# Shaping a minibinder for an MpsC domain-containing protein

The target was the Na+-translocating membrane potential-generating system MpsC domain-containing protein from Thermoanaerobacteraceae.

Target sequence: MKGMLESKINEEMIKITKEAIGRGAEAAKTRICEDMIIVRLSKSLTHEERQIISTAEGKRLVKELRQLLDEILKPKFTEMIMRLTGCQVVGIYRDINPEKGEYVYLFILDKNLEEDLKSR

Starting minibinder: HRPLSREEVLRIFARLILRQADNAYKNGDSNEETEEKFVRLFRRIKAADPELFRLLKAELEQMPPNNEWIRAIFDRVEE

Predicted complex (target, then binder):
């Protein structure tokens, strides 16, 4: 139950980022813990990002652009999480490591999904 | 291979920005809120990095002419 939902979230995160950014993550790893969903996206740099990420200026620029793209992505992620879980998303936190092409998202839910899934 | 020059980094980044704006248009995300975000970004670039802004304009001229939304963003920035 929980593992199947985590797998579906992985697939949707990869799909949404691929559509919005051009090249999706190669891997996604999702964990549902209490009222939180933690998603780690790996190897998600676009071709252009990979070309410039080796320089200090390129890293800064990529991070700046990704902050803007995050505002486009947030409503898409929120809709997907709500659709798959039946929970409302009450908070979203994100950080990026441009050097590794690693993105971490933390979704805070309006209820304890992990406990709720045990009763289903 | 030799490290990328600053100009090469900026050209690649300019191409990336415009491709992301084009993606937003193609994906139906070309709403007023998203437009405002790109306008603010381009204004910040114009003010802080005139070389990058020139390269953005140069890359726009190389894009197919059916990018009216992106061109409108530039028109607002240059007002």
């Amino acid at each position: 139950m929980k593992g199947m939902l985590e797998s579906k979230i992985n697939e949707e995160m990869i799909k949404i980022t691929k559509e919005a950014i051009g090249r999706g993550a190669e891997a996604a790893k999702t964990r549902i813990c209490e009222d939180m969903i933690i998603v780690r996206l790996s190897k998600s740099l676009t071709h252009e990002e990979r070309q410039i990420i080796s320089t200090a200026e390129g890293k800064r620029l990529v991070k700046e652009l990704r902050q803007l793209l995050d505002e486009i992505l947030k409503p898409k992620f929120t809709e997907m999480i709500m659709r798959l879980t039946g929970c409302q998303v009450v908070g979203i936190y994100r950080d990026i490591n441009p050097e590794k092409g690693e993105y971490v998202y933390l979704f805070i839910l309006d209820k304890n999904l992990e406990e709720d899934l045990k009763s289903r | 291979h030799r490290p990328l020059s600053r100009e090469e980094v900026l050209r690649i980044f300019a191409r990336l920005i415009l491709r992301q704006a084009d993606n937003a248009y193609k994906n139906g995300d070309s709403n007023e809120e998203t437009e405002e975000k790109f306008v603010r970004l381009f204004r910040r670039i114009k003010a802080a990095d005139p070389e990058l802004f020139r390269l953005l304009k140069a890359e726009l001229e190389q894009m197919p002419p059916n990018n009216e939304w992106i061109r409108a963003i530039f028109d607002r920035v240059e007002e």

All structures and outcomes described here are a model's predictions, plausible but untested by experiment.

## The first helix and its surroundings

The first design put lysine in place of the binder's Arg6, and predicted binding was reduced. From the first helix, the arginine had rested against the target's Glu57 and formed a salt bridge with it. Lysine kept the positive charge, but the model could not place this binder reliably. Arginine's longer reach may have mattered, and the starting sequence remained the baseline.

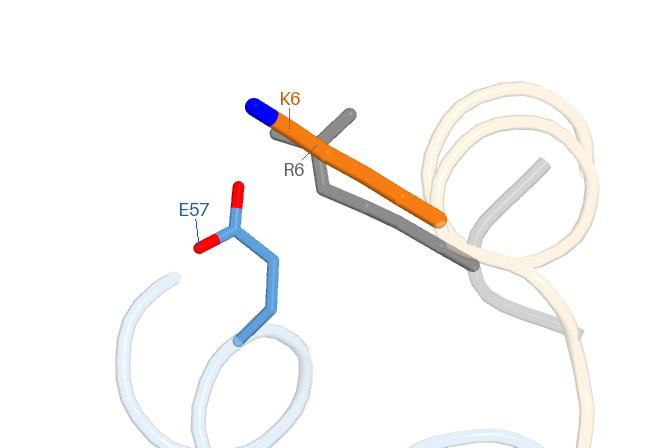
Lysine in place of Arg6 beside the target's Glu57, with the old side chain in gray, the new one in orange and the target in blue. Dashes in these pictures mark polar contacts in a single prediction; a bond that most other predictions lack is treated as absent in the text.

Isoleucine in place of Val9, together with valine in place of Ile17, improved predicted binding. Both positions lay in the first helix. Val9 had touched the target's Ile52, and the larger Ile9 reached Thr55 as well. Val17 settled against the target's Leu65, which Ile17 had only grazed. The hydrophobic face of the helix seemed to fit more closely, although this design alone could not divide the credit. Both substitutions entered the baseline.

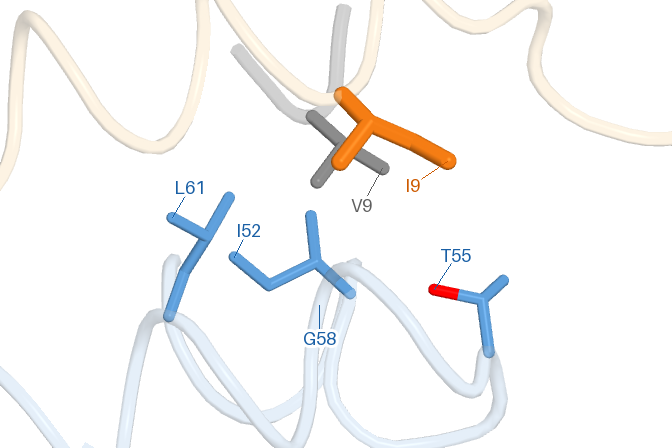
Isoleucine in place of Val9, with the target's Ile52, Thr55, Gly58 and Leu61.

With alanine in place of Leu52, in the third helix, the binder was far less likely to bind, by the model. The leucine had only brushed the target's Leu61, and alanine made no lasting contact. So faint a contact hardly explained the drop; perhaps the leucine helped hold the binder's own helices together.

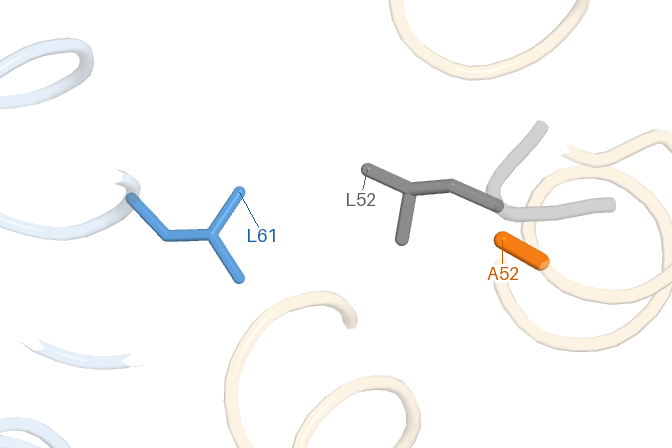
Alanine in place of the binder's Leu52, near the target's Leu61.

Threonine in place of Ala24 improved predicted binding and was carried forward. Alanine, late in the first helix, had no consistent contact with the target, whereas threonine lay against the target's Ile21. Its extra methyl and hydroxyl groups probably helped close a small gap, enough to outweigh a loosening of the binder's Val17 from the target's Leu65.

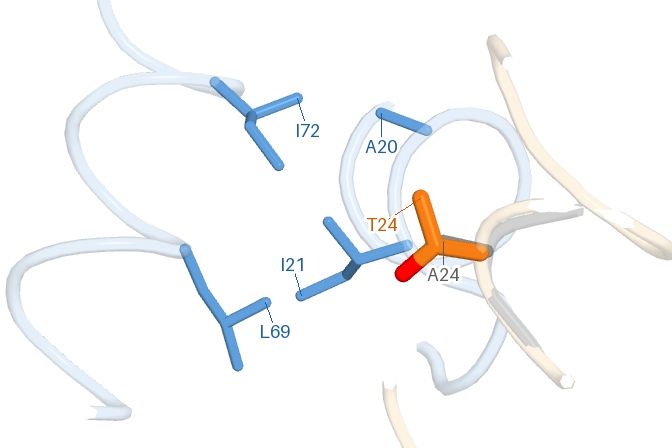
Threonine in place of Ala24, with the target's Ala20, Ile21, Leu69 and Ile72.

## Along the target's helix from Glu57 to Ile72

Predicted binding fell with phenylalanine in place of Leu10. This first-helix leucine had skimmed the target's Glu57 and Leu61, and the ring pressed against both. The binder's Asp49 also gained a salt bridge to the target's Arg60. Elsewhere, however, the binder's Thr24 left the target's Ile21, and its Leu41 and Arg44 both parted from the target's Glu64. The added bulk may have bought local contact at the expense of the wider fit.

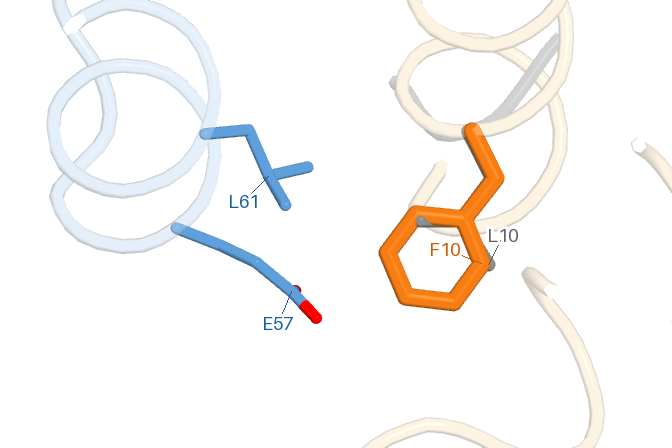
Phenylalanine in place of Leu10, beside the target's Glu57 and Leu61.

Lysine in place of Arg44, in the second helix, left predicted binding essentially unchanged. Either side chain formed a salt bridge with the target's Glu64, suggesting that a flexible, positively charged residue was sufficient here. The baseline kept its arginine.

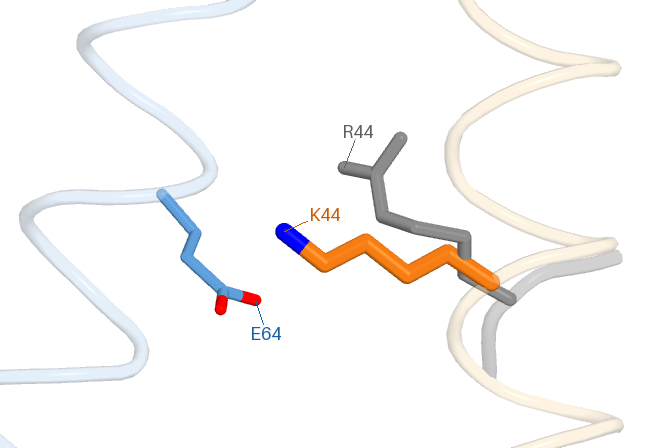
Lysine in place of Arg44, beside the target's Glu64.

A design with leucine in place of Thr34 was less likely to bind, by the model. Both residues met the target's Ile72 from the second helix, so the more hydrophobic leucine found no new partner. Meanwhile the binder's Leu41 lost contact with the target's Glu64, possibly because the larger side chain nudged the helix.

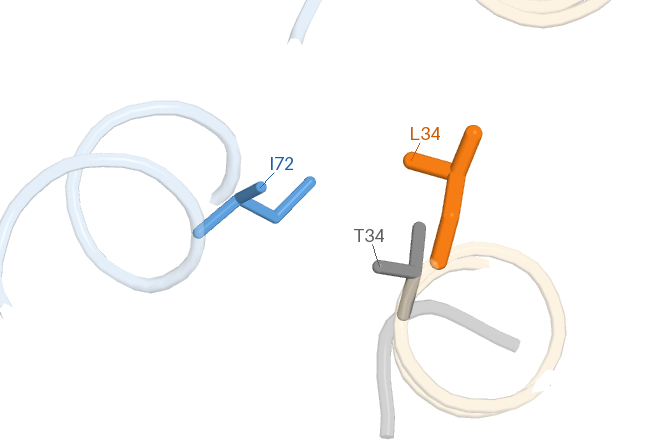
Leucine in place of Thr34, next to the target's Ile72.

Pairing asparagine in place of Arg6 with tyrosine in place of Ile9 greatly reduced predicted binding. In the baseline, Arg6 had paired with the target's Glu57, while Ile9 had covered the target's Ile52 and Thr55. The variant had no dependable modelled position, leaving its contacts unknown. The missing charge, the bulky ring or both could have been responsible.

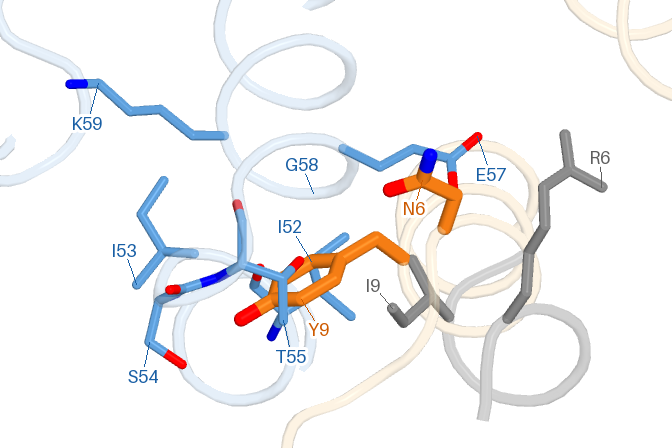
Tyrosine in place of Ile9 and asparagine in place of Arg6, overlaid on the baseline's pose with the target's Ile52, Ile53, Ser54, Thr55, Glu57, Gly58 and Lys59.

Methionine in place of Phe38 sharply reduced predicted binding. The phenylalanine had sat against the target's Leu68 from the second helix, but methionine scarcely reached it. The binder's Leu41 and Arg44 also lost their hold on the target's Glu64. A flexible chain was apparently a poor substitute for a broad, rigid ring, even though both were hydrophobic.

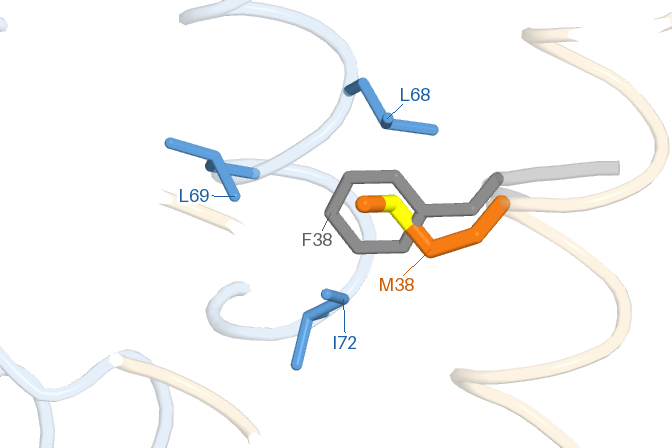
Methionine in place of Phe38, with the target's Leu68, Leu69 and Ile72.

## Across the faces of the first and second helices

Phenylalanine in place of Leu16 made the design much less likely to bind, by the model. From the middle of the first helix, leucine had contacted the target's Glu48, Glu49 and Leu65. The ring kept those partners and added the target's Thr46, so the contacts alone did not explain the result. One possibility was that it crowded a partly charged patch with little room for a large hydrophobic group.

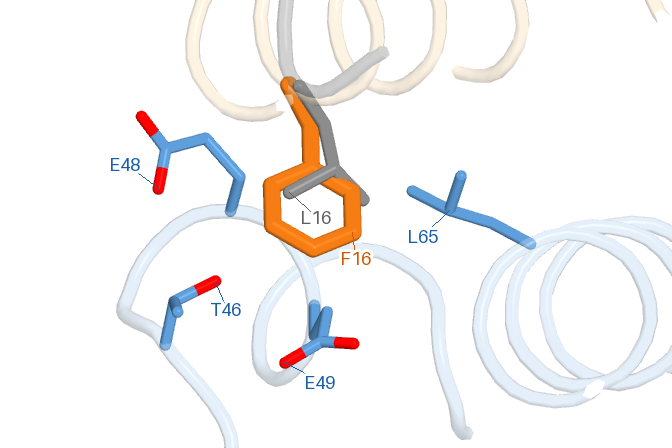
Phenylalanine in place of Leu16, with the target's Thr46, Glu48, Glu49 and Leu65.

The next design combined valine in place of Ile9 with phenylalanine in place of Lys37, and predicted binding dropped steeply. Ile9 had met the target's Ile52 and Thr55, while Lys37 had stretched from the second helix across the target's Leu68, Glu71 and Ile72. The binder now shifted on the target, and neither new residue held a contact. Its Asp29 lost a salt bridge to the target's Lys76, and its Phe38 left the target's Leu68. Since Val9 had been compatible with the original placement, suspicion fell on Phe37, but that substitution was never tested alone.

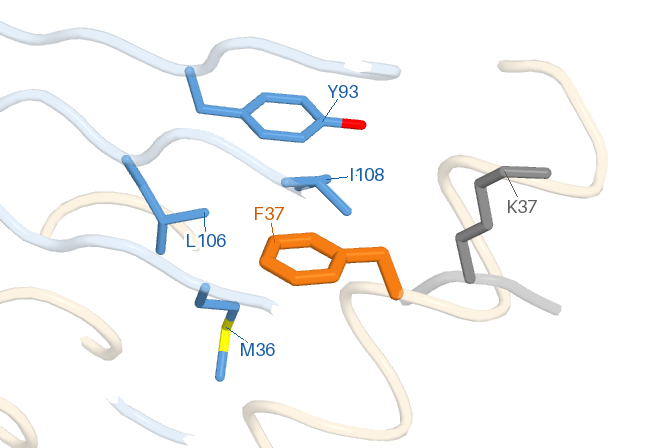
Phenylalanine in place of Lys37, with the baseline binder overlaid on the variant's pose beside the target's Met36, Tyr93, Leu106 and Ile108.

Asparagine in place of Arg6, this time with tyrosine in place of Phe38, also greatly reduced predicted binding. The short, neutral Asn6 barely reached the target's Glu57 and could not form the salt bridge. Tyr38 still lay against the target's Leu68, although the binder's Thr24 slipped off the target's Ile21. The lost charge may have hurt, as may a hydroxyl brought to a hydrophobic patch; the design could not separate them.

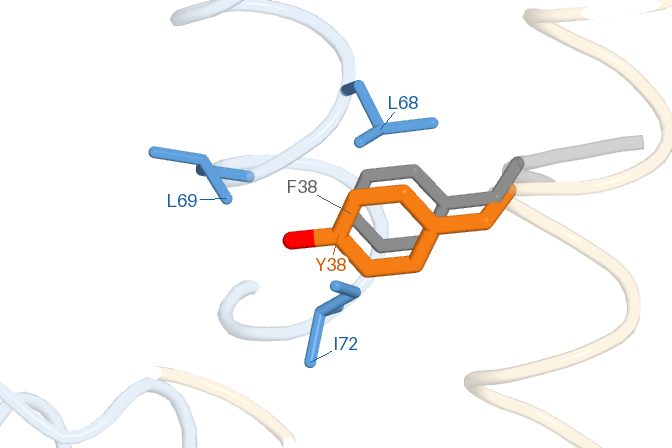
Tyrosine in place of Phe38, with the target's Leu68, Leu69 and Ile72.

Putting isoleucine back in place of Val17 left the binder far less likely to bind, by the model. In this background both residues only grazed the target's Leu65, but with isoleucine the binder's Leu41 and Arg44 came away from the target's Glu64. The extra carbon may have altered how the binder's helices sat together. This reversal also suggested that Val17 had contributed to the earlier gain made alongside Ile9.

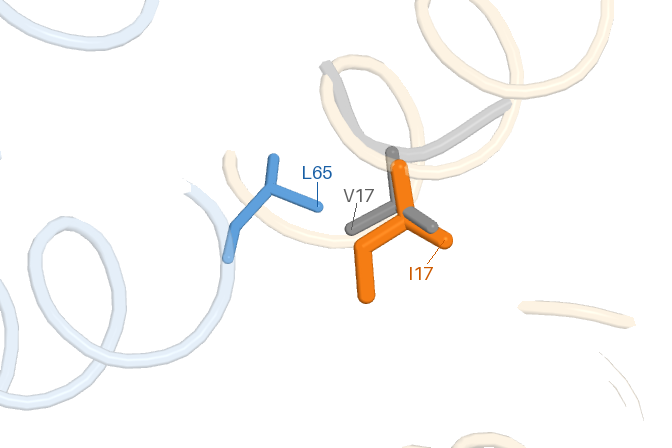
Isoleucine in place of Val17, near the target's Leu65.

Predicted binding was much reduced by valine in place of Phe38. The ring that had met the target's Leu68 was gone, and the model found no convincing arrangement for the complex. Valine may have been too short to fill the space, and its branching close to the backbone is generally unfavorable in a helix.

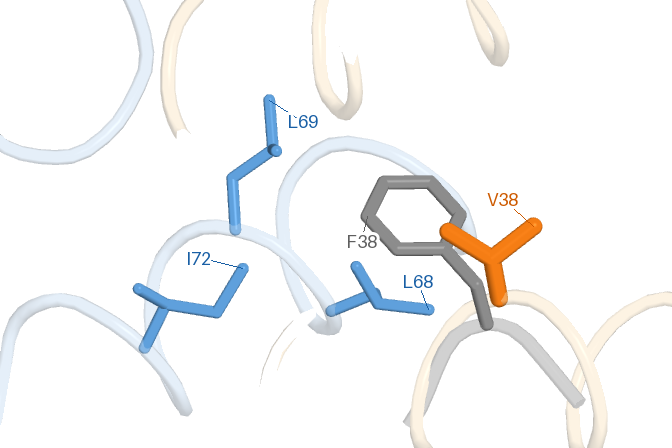
Valine in place of Phe38, overlaid on the baseline's pose with the target's Leu68, Leu69 and Ile72.

## From the N-terminal loop to the middle of the interface

Tyrosine in place of Leu4 strongly reduced predicted binding. In the baseline, this loop residue had only light contact with the target's Gln51 and Ile52. Tyrosine leaned on Gln51 and formed a hydrogen bond with it, so the contacts offered no clear reason for the loss. In general, a hydrogen bond at the edge of an interface can be worth little because water competes for both partners.

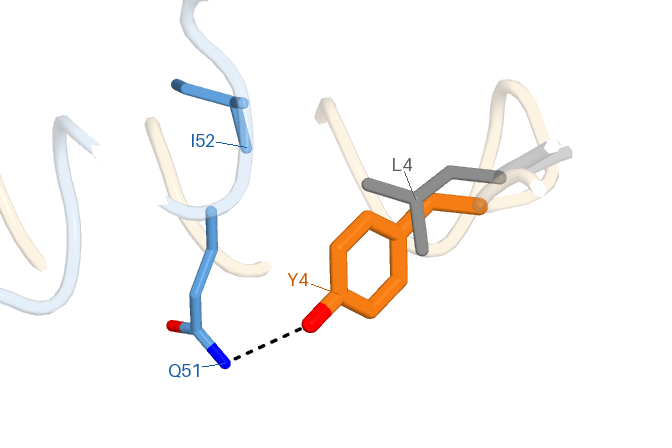
Tyrosine in place of Leu4, beside the target's Gln51 and Ile52.

With lysine in place of Arg15 and isoleucine in place of Phe38, the model rated binding far less likely. Arg15, in the first helix, had just brushed the target's Glu48, while Phe38 had rested on the target's Leu68. The variant's placement was too uncertain to read new contacts from it. The result matched the other designs that replaced Phe38, though a cost from Lys15 could not be excluded.

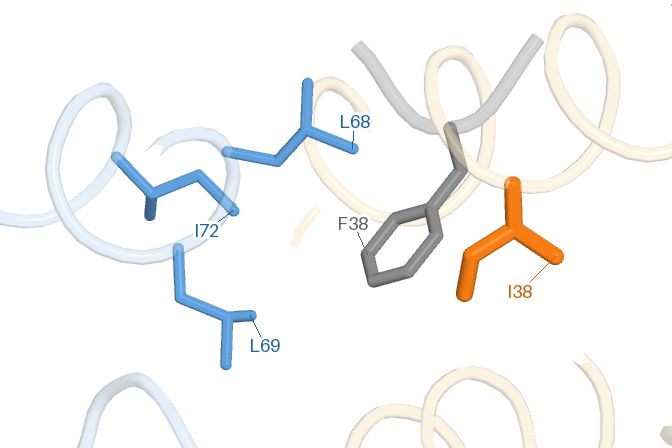
Isoleucine in place of Phe38, with the target's Leu68, Leu69 and Ile72.

Lysine in place of Gln20 caused a large reduction in predicted binding. From the first helix, glutamine had hydrogen-bonded to the backbone of the target's Ile21 and touched Leu69. Lysine kept the Leu69 contact but gave up the hydrogen bond and brought a positive charge close to the target's Arg23 and Lys43, which probably repelled it. The binder's Thr24 and Leu41 also lost their respective contacts with the target's Ile21 and Glu64.

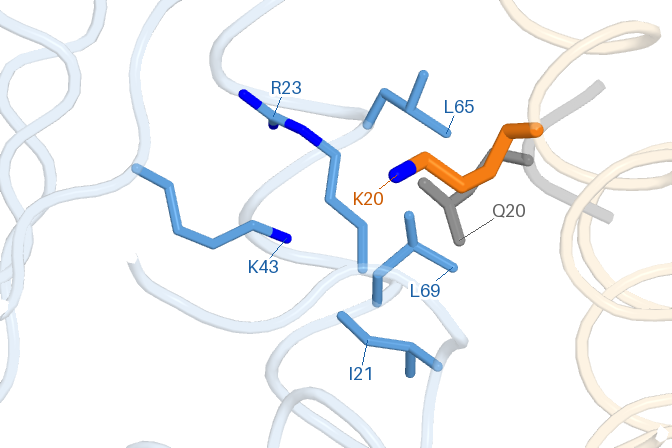
Lysine in place of Gln20, with the target's Ile21, Arg23, Lys43, Leu65 and Leu69.

Alanine in place of Leu16 improved predicted binding and joined the baseline. Where leucine had touched the target's Glu48, Glu49 and Leu65, alanine met only Glu48. The binder's neighboring Val17 regained its close contact with the target's Leu65, while the salt bridge from the binder's Asp29 to the target's Lys76 disappeared. Alanine thus outranked leucine, which had outranked phenylalanine, suggesting that less bulk here let the first helix seat more comfortably.

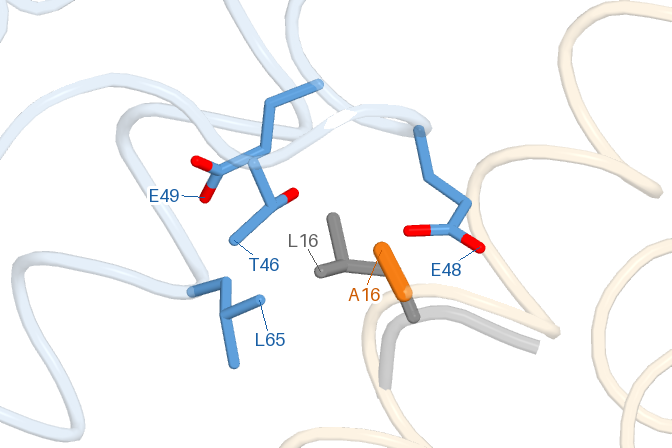
Alanine in place of Leu16, with the target's Thr46, Glu48, Glu49 and Leu65.

## The whole interface

The best design carried isoleucine in place of Val9, alanine in place of Leu16, valine in place of Ile17 and threonine in place of Ala24. By the model, it was far more likely to bind than the starting binder, and its interface was predicted with confidence.

Final sequence: HRPLSREEILRIFARAVLRQADNTYKNGDSNEETEEKFVRLFRRIKAADPELFRLLKAELEQMPPNNEWIRAIFDRVEE

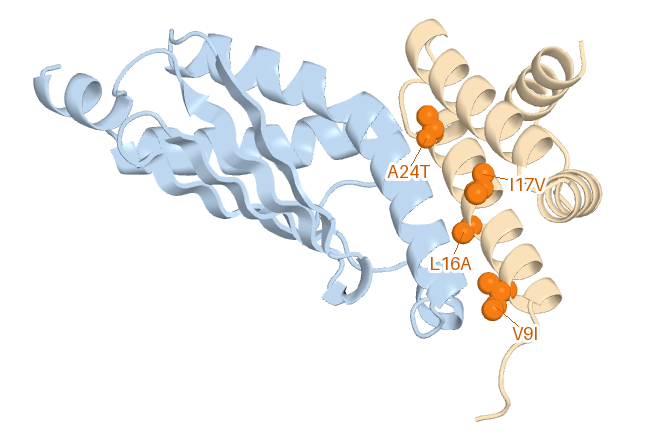
The whole final complex, with the target in pale blue, the binder in pale orange and the side chains that differ from the start as orange spheres.

The predictions favored a closely fitted hydrophobic face spread over two binder helices. On the first, Ile9, Ile12 and Phe13 gathered around the target's Ile52, with Phe13 and Val17 meeting the target's Leu65. On the second, Thr34, Lys37, Phe38 and Leu41 covered the target's Leu68 and Ile72. Position 38 appeared to need phenylalanine, as every design replacing it fared far worse, while positions 16 and 17 did best with the smaller alanine and valine. The binder's Ile12, Phe13 and Leu41 were never varied, so their importance rested on modelled contacts alone.

Around that face, the predictions favored positive charges opposite the target's glutamates. The binder's Arg6, Arg19, Arg40 and Arg44 paired with the target's Glu57, Glu48, Glu71 and Glu64, respectively, and lysine served about equally well at position 44. Near the target's Ile21 and Gly22, the preference was for neutral polar side chains, with the binder's Gln20, Asn23 and Thr24 hydrogen-bonding to the target's backbone.

The model disfavored aromatic rings at binder positions 4, 10 and 16, leucine at 34, lysine at 6 or 20, and alanine at 52. Several of those designs gained contacts and still lost ground. What the predictions rewarded was a side chain sized to its space: small at 16 and 17, modest and polar at 24, and a full phenyl ring at 38.